An arginine in a loop of the target, a GNAT family N-acetyltransferase from Streptomyces, meets the starting 78-residue minibinder through a backbone hydrogen bond, side-chain packing and a salt bridge. Every structure and binding effect here comes from a model, and none is an experimental finding.

Target sequence: MSFEPRTREQVAEVVSRSIASATATPRAEYQLAVVERKTGELIGSGRLATDPHQQRGATMGFVLHPDAWGVGYGLETVRLLLGLGFEELGLHRIWGARSPLNEASARTMAAAGMVEEGTVREHIFKAGRWRDSVVHAMLDSEWAAAPPQRA

Starting binder: RRSLLLYAPSPGGFDPIDSGGMRRLSRDEIRELRRRFERSFARQFADVEKSEELFDETTFRLYAVFLLFKAGFERAER

A model of the two together, with the target as the first chain:
Amino acid sequence: MSFEPRTREQVAEVVSRSIASATATPRAEYQLAVVERKTGELIGSGRLATDPHQQRGATMGFVLHPDAWGVGYGLETVRLLLGLGFEELGLHRIWGARSPLNEASARTMAAAGMVEEGTVREHIFKAGRWRDSVVHAMLDSEWAAAPPQRA
Amino acid sequence: RRSLLLYAPSPGGFDPIDSGGMRRLSRDEIRELRRRFERSFARQFADVEKSEELFDETTFRLYAVFLLFKAGFERAER
């Protein structure tokens, strides 16, 4: 885990920024609740954020509560984020980064059709040190060519 | 088969996102979603409202999303 513990004040700052971003034009960030439909349970969060310097490009990320692991929710979450980006927002390229040690995330992104592109050396400063990230991405043409993902 | 919903806050409260795309929720749907969300919060974060301690990453992100959605429910009910 590369995330240092946070205070209630830091939580409030994230919420305030997310509310503000929801009213921006153009909207650059989607901070999302991941909810199990049948129960209404909050099981995770997702994020899709555009970069004004990368036309029709966005980064994505997600986290799931550990009690919700192992049942395919990671893959479904990624597919929903990609669908939002490509189908609703008209994006060209969506990418995510993972720790080199996070093989579960790698498998999930690969299963969603994202392509590993390489390592961004010393990408993120966390816990007093720089950490590499492995980038996976998908293009709109690849999304359009992908077979339906329904089971 | 189980399915997920993603919920995005919006000027009107919420825009759910699922495999069928975004749609506006009715007032009754928002009330029911709020009830379920508050029950989920009570189960998962019973100690959070009492804590002044730092959160791990998972707790931090889920609690932030819960608060974001609570604010969205309040906007939608106006």

That arginine is target Arg37. The binder's first strand pairs with the target strand leading up to it, at Ala33 and Val35, while its second helix lies against target residues including Val11, Val15 and Ile19. Each variant is made from the baseline, the best design so far, and compared with it. Substitutions are always in the binder.

## Variant 1: Leu5Phe

Leu5, in the first strand, makes a backbone hydrogen bond with target Val35 and packs against target Arg37. The predicted effect of Leu5Phe on binding is essentially null. Phenylalanine keeps both interactions, which suggests that the larger ring has little to add here. The starting design remains the baseline.

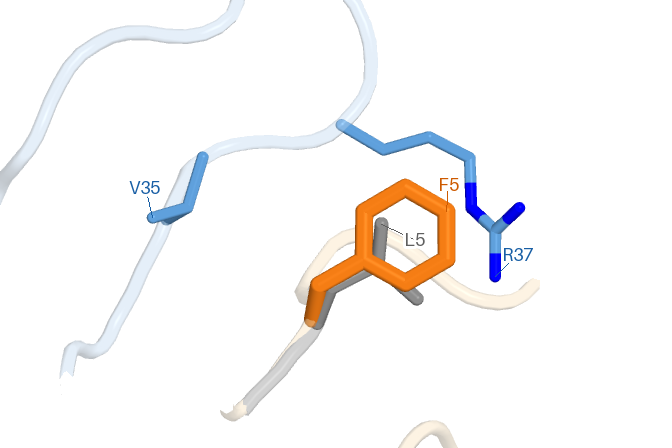
Leu5Phe beside target Val35 and Arg37, with the old side chain in gray, the new one in orange and target residues in blue. Dashes in these pictures mark polar contacts in a single prediction; only those that persist from model to model count as bonds in the text.

## Variant 2: Phe55Leu, Thr58Val

Loop residue Phe55 shares a backbone hydrogen bond with target Arg6 and packs on Arg6, Thr7, Arg8 and Val11. Thr58, in the second helix, only grazes target residues Val63 to Pro66. When the pair is modeled, the complex is stabilized.

Leu55 keeps just the backbone bond, while Val58 packs on target His65 and Pro66, and binder Met22 reaches target Leu84. Replacing a hydroxyl with a methyl may suit those rings, but neither substitution is tested alone. Both enter the baseline.

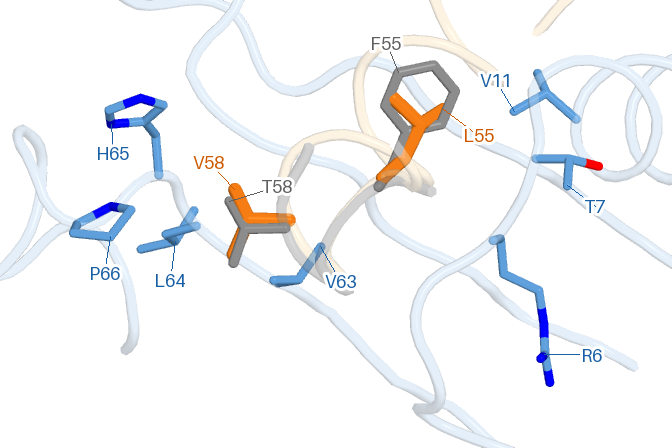
Phe55Leu and Thr58Val with target Arg6, Thr7, Val11, His65 and Pro66.

## Variant 3: Ser40Gln

In the current baseline, Ser40 of the first helix scarcely reaches target Glu41. The Ser40Gln variant is predicted to bind more strongly than the baseline.

Glutamine hydrogen-bonds to target Glu41 and the backbone of Leu42, and packs on both. Its longer polar side chain probably spans a gap that serine bridges unreliably. Binder Phe66 also meets target Leu42, while Met22 leaves target Leu84. Gln40 is carried forward.

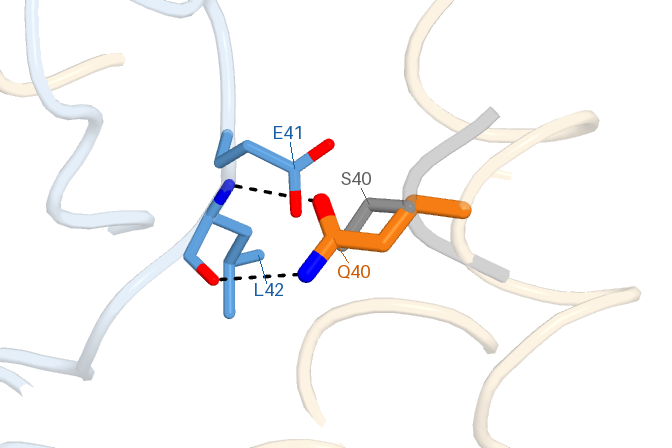
Ser40Gln with target Glu41 and Leu42.

## Variant 4: Leu68Phe

Leu68, in the second helix, rests on target Ser18, Ile19 and Gln31. As I read the prediction, Leu68Phe is a gain for binding.

The ring keeps those neighbors and extends to target Ala22, plausibly covering more of this helix face. Other contacts shift too: binder Ala71 meets target Ile19 and Glu57 forms a salt bridge with target Arg6, while Pro11, Ile17 and Phe60 each give up some packing. Phe68 joins the baseline.

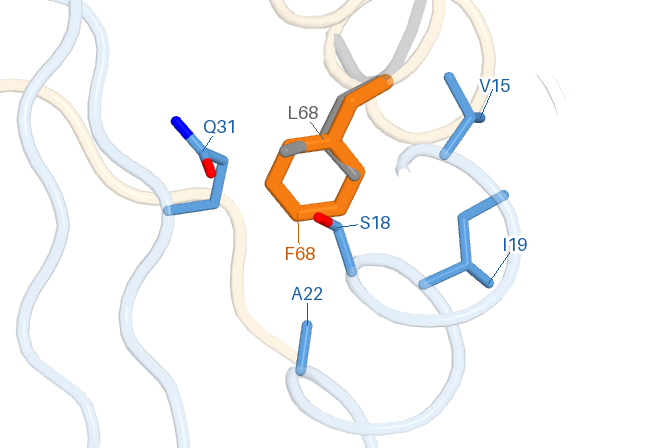
Leu68Phe among target Val15, Ser18, Ile19, Ala22 and Gln31.

## Variant 5: Ser3Asp, Ala8Leu, Leu54Pro

Ser3 uses its backbone to hydrogen-bond with target Arg37 and Glu76, and packs on Tyr73. Ala8, in the first strand, brushes target Arg27, Tyr30, Gln31 and Leu32. Loop residue Leu54 lies on target Pro5, Arg6 and Thr7. The computed effect of the trio on binding is favorable.

Leu8 packs on target Arg27, Tyr30 and Leu32, apparently filling space that alanine leaves empty. Asp3 keeps serine's contacts but puts a negative charge near target Glu76, and Pro54 touches only target Pro5. Leu8 is the most tempting explanation, though its share is not isolated. All three are kept.

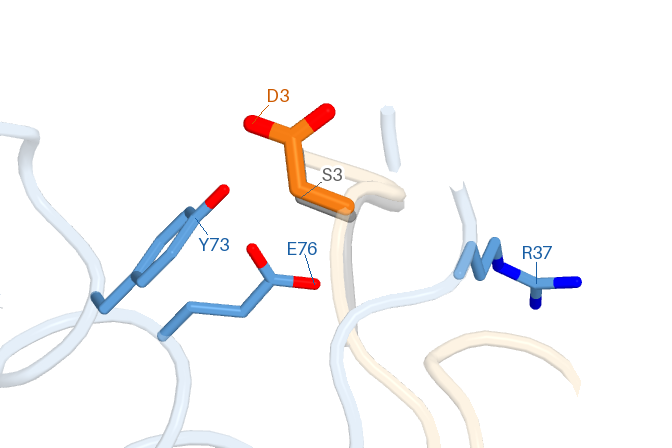
Ser3Asp with target Arg37, Tyr73 and Glu76.

## Variant 6: Arg1Met, Arg2Ser, Ser19Pro

Arg1 packs on target Glu76. Arg2 has a backbone hydrogen bond to target Arg37 and touches Ala151, and loop residue Ser19 rests on target Arg150. With these substitutions modeled, the complex is destabilized.

Met1 finds no lasting partner. Ser2 keeps the backbone bond and trades target Ala151 for a hydrogen bond to Glu76, while Pro19 contacts target Leu80 instead of Arg150. This variant alone cannot assign the cost, and the baseline stands.

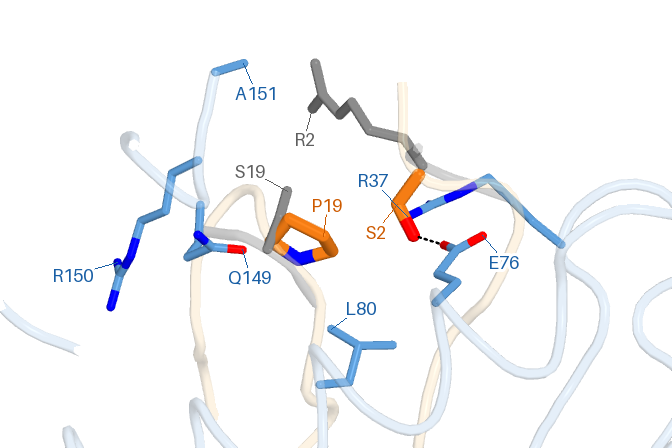
Arg2Ser and Ser19Pro with target Arg37, Glu76, Leu80, Arg150 and Ala151.

## Variant 7: Ser19Pro

Here only Ser19, the neighbor of target Arg150, changes. The predicted binding of this variant is far weaker than the baseline's.

Pro19 merely skims target Glu87, and binder Val58 loses its packing on target His65 and Pro66. Proline restricts the backbone and has no amide hydrogen, so it may distort this loop, with effects further away. It is not kept.

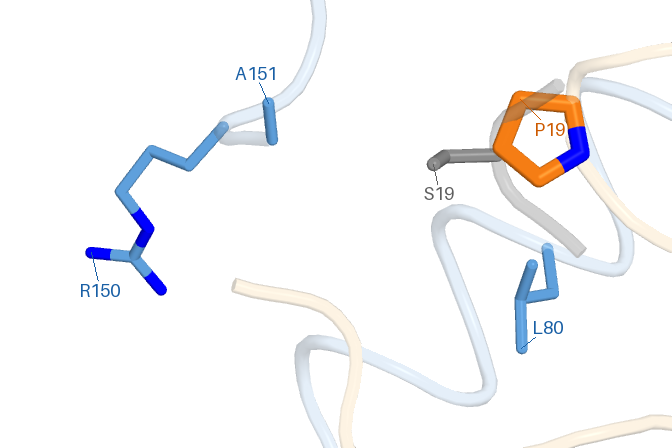
Ser19Pro near target Leu80, Arg150 and Ala151.

## Variant 8: Ser19Pro, Met22Ile, Gly72Met

Ser19 touches target Arg150, loop residue Met22 packs on target Glu88, and Gly72 in the second helix has no stable contact. I read this combination as a predicted loss for binding.

Pro19 meets target Leu80, Ile22 stays on Glu88, and Met72 reaches target Ala22, while binder Val58 slips off target His65. The loss is smaller than with proline alone, but neither companion can be credited individually. The baseline is unchanged.

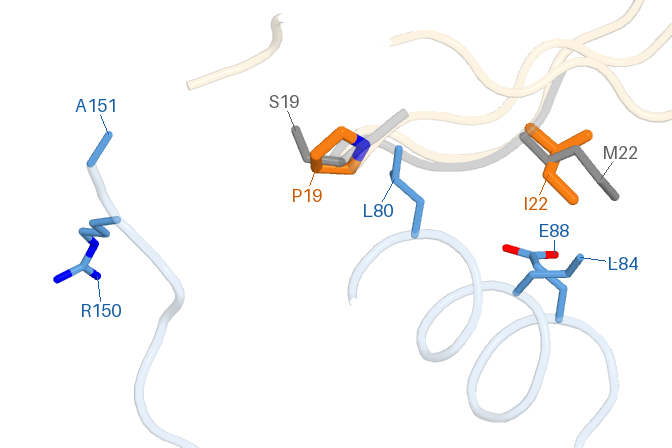
Ser19Pro and Met22Ile with target Leu80, Leu84, Glu88 and Arg150.

## Variant 9: Asp18Ser

Loop residue Asp18 forms a salt bridge with target Arg37. The predicted effect of Asp18Ser on binding is unfavorable.

Serine, short and neutral, makes only glancing contact with target Arg37 and Leu80. Losing the charge pair is the likely cost, and a new backbone hydrogen bond from binder Leu4 to Arg37 does not appear to repay it. Asp18 stays.

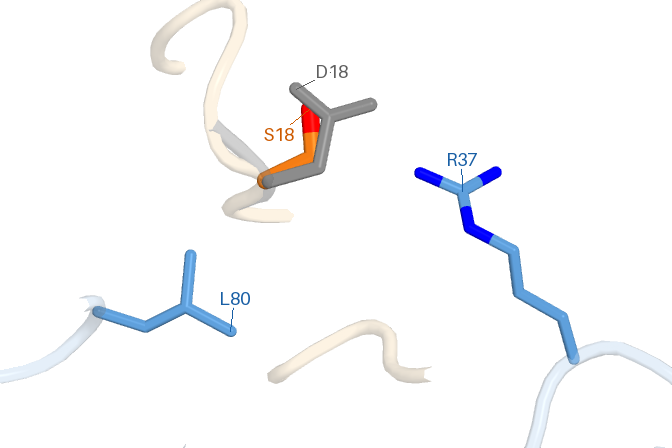
Asp18Ser with target Arg37 and Leu80.

## Variant 10: Ser19Pro, Glu52Asp

Ser19 lies against target Arg150, and loop residue Glu52 is at the fringe of target Arg8. When both substitutions are modeled, the complex is greatly destabilized.

Asp52 is just as peripheral. Pro19 packs on both target Leu80 and Arg150, so losing the Arg150 contact cannot be the general explanation for proline's cost. Binder Val58 loses target His65, and Leu62 loses target Leu42. Neither substitution is kept.

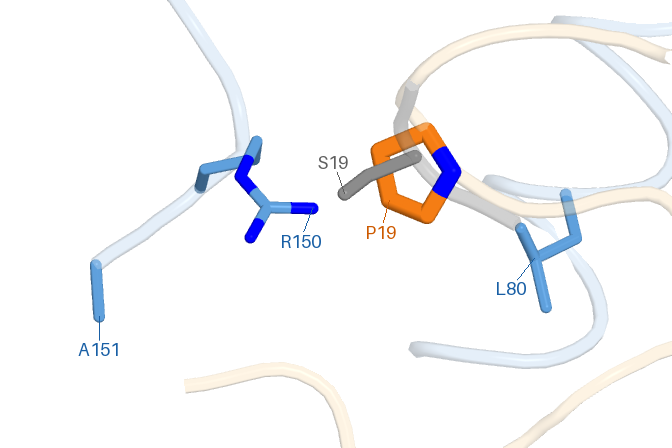
Ser19Pro with target Leu80, Arg150 and Ala151.

## Variant 11: Tyr7Met, Gln44Phe

Tyr7 pairs through its backbone with target Ala33 and packs on Val35. Gln44, in the first helix, hardly reaches target His65. This variant's computed binding is much weaker than the baseline's.

Met7 retains tyrosine's contacts and Phe44 packs on target His65, yet binder Phe37 loses target Ala33 and Val35, and Met22 loses target Glu88. Either substitution might disturb how the first helix sits. The baseline holds.

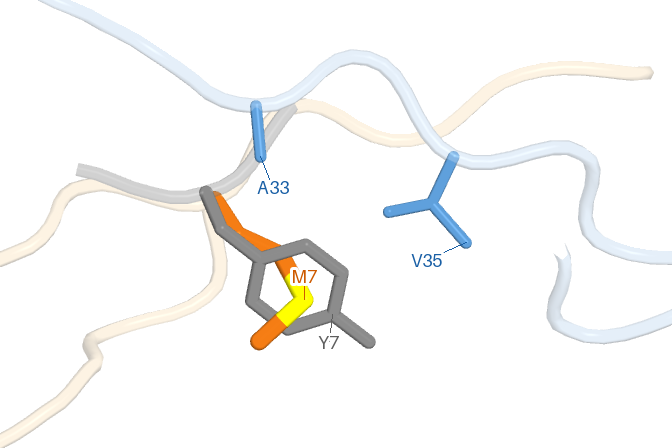
Tyr7Met with target Ala33 and Val35.

## Variant 12: Met22Ile

Met22 packs on target Glu88. As I see the prediction, Met22Ile makes no real difference to binding. Isoleucine keeps that contact, with some reshuffling elsewhere, so either nonpolar shape seems to serve. The baseline retains Met22.

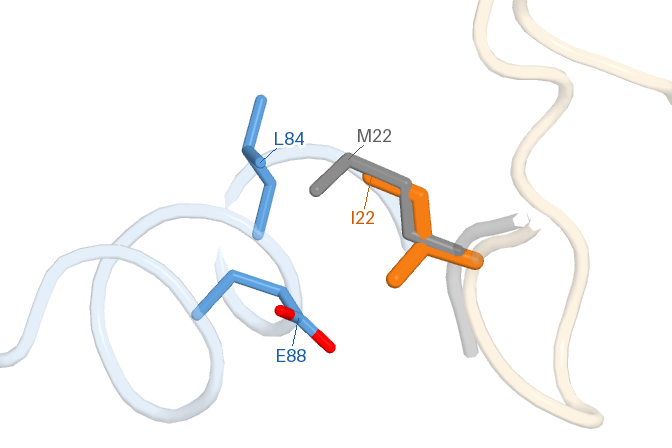
Met22Ile with target Leu84 and Glu88.

## Variant 13: Arg2Ser, Ser19Pro, Glu52Asp

Arg2 contacts target Arg37 and Ala151, Ser19 touches target Arg150, and Glu52 grazes target Arg8. The predicted effect on binding is strongly unfavorable.

Ser2 hydrogen-bonds to target Glu76, Pro19 sits on Leu80, and Asp52 stays marginal. Binder Val58 parts from target His65 and Pro66. The result resembles that of proline alone, making it the likely cause. Nothing is carried forward.

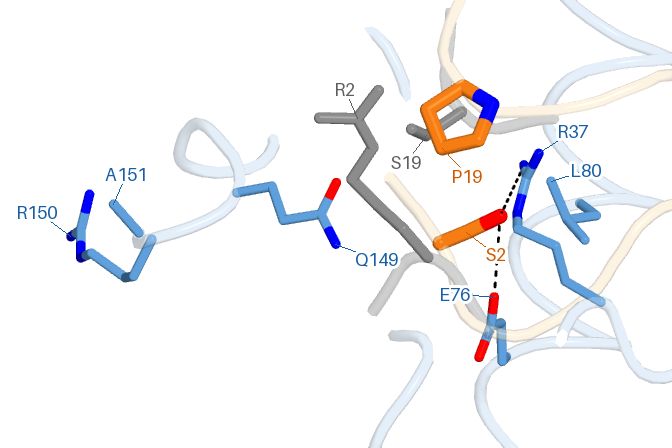
Arg2Ser and Ser19Pro near target Arg37, Glu76, Leu80 and Arg150.

## Variant 14: Arg2Ser, Ser19Pro, Asp56Ser

Arg2 again starts on target Arg37 and Ala151, and Ser19 on target Arg150, while loop residue Asp56 has no regular partner. Modeling this set leaves the complex much less stable.

Ser2 bonds to target Glu76, Pro19 meets Leu80, and Ser56 just brushes target Arg6. Binder Val58 keeps its packing this time, so the contacts do not explain the size of the loss; strain from proline remains plausible. The baseline stays.

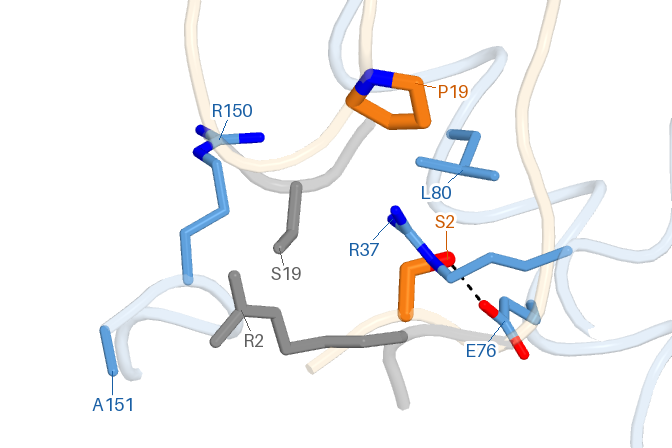
Arg2Ser and Ser19Pro beside target Arg37, Glu76, Leu80, Arg150 and Ala151.

## Variant 15: Arg2Lys, Tyr7Phe, Phe60Leu

Arg2 touches target Arg37 and Ala151, and Tyr7 engages target Ala33 and Val35. Phe60, in the second helix, packs on target Arg6, Gln10, Val11 and Val14. The variant is predicted to bind far more weakly than the baseline.

Lys2 and Phe7 reproduce the old contacts. Leu60 loses target Gln10 and Val14 and picks up Pro5 and Thr7. Nearby, binder Pro54 leaves target Pro5, and both the Leu55 backbone bond and the Glu57 salt bridge to target Arg6 disappear. This points to the missing ring at position 60, without isolating it. The set is dropped.

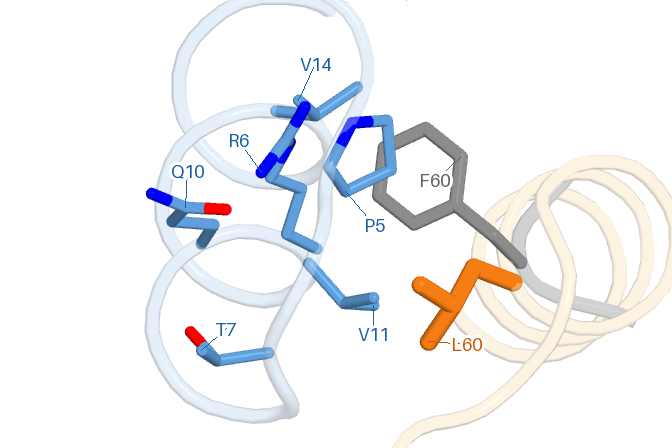
Phe60Leu among target Pro5, Arg6, Thr7, Gln10, Val11 and Val14.

## Variant 16: Arg1Met, Arg2Ser

Arg1 rests on target Glu76, and Arg2 contacts target Arg37 and Ala151. I read this pair as neutral for predicted binding.

Met1 packs on target Arg37, and Ser2 preserves the backbone bond to it. The terminal arginine side chains seem dispensable, which further implicates Pro19 in variant 6. The baseline is retained.

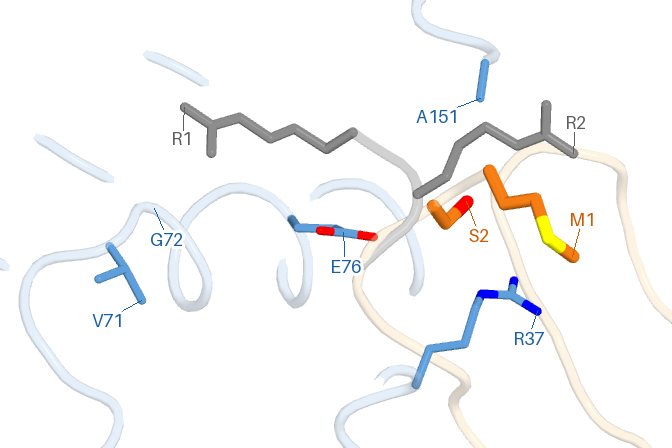
Arg1Met and Arg2Ser with target Arg37, Glu76 and Ala151.

## The best design and what the target favors

The best design is variant 5, carrying Ser3Asp, Ala8Leu, Ser40Gln, Leu54Pro, Phe55Leu, Thr58Val and Leu68Phe. It is predicted to bind far better than the start, and its interface is modeled with confidence.

Final sequence: RRDLLLYLPSPGGFDPIDSGGMRRLSRDEIRELRRRFERQFARQFADVEKSEEPLDEVTFRLYAVFLFFKAGFERAER

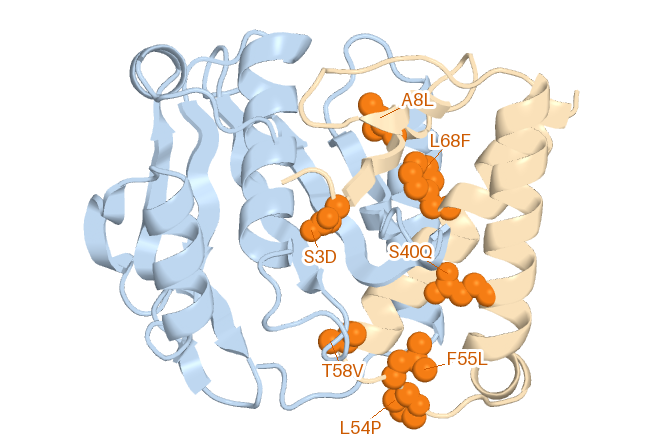
The final complex, with the target in pale blue, the binder in pale orange and side chains that differ from the start as orange spheres.

The predictions favor a binder strand that pairs with target Ala33, Val35 and Arg37, with nonpolar side chains at binder positions 4 and 6 against target Val34 and its neighbors. Single substitutions support an acidic residue at 18 for target Arg37, a long polar glutamine at 40 for target Glu41 and Leu42, and an aromatic ring at 68 for target Ser18, Ile19 and Ala22. Combined substitutions suggest, less firmly, leucine at 8 against target Tyr30 and Leu32, valine at 58 against target His65 and Pro66, and phenylalanine at 60 against target Val11 and Val14.

Binder positions 1, 2, 5 and 22 tolerate the alternatives described as neutral above. The predictions argue against removing the charge at 18, against combining Met7 with Phe44, and most consistently against proline at 19, which lowers computed binding in every variant that contains it.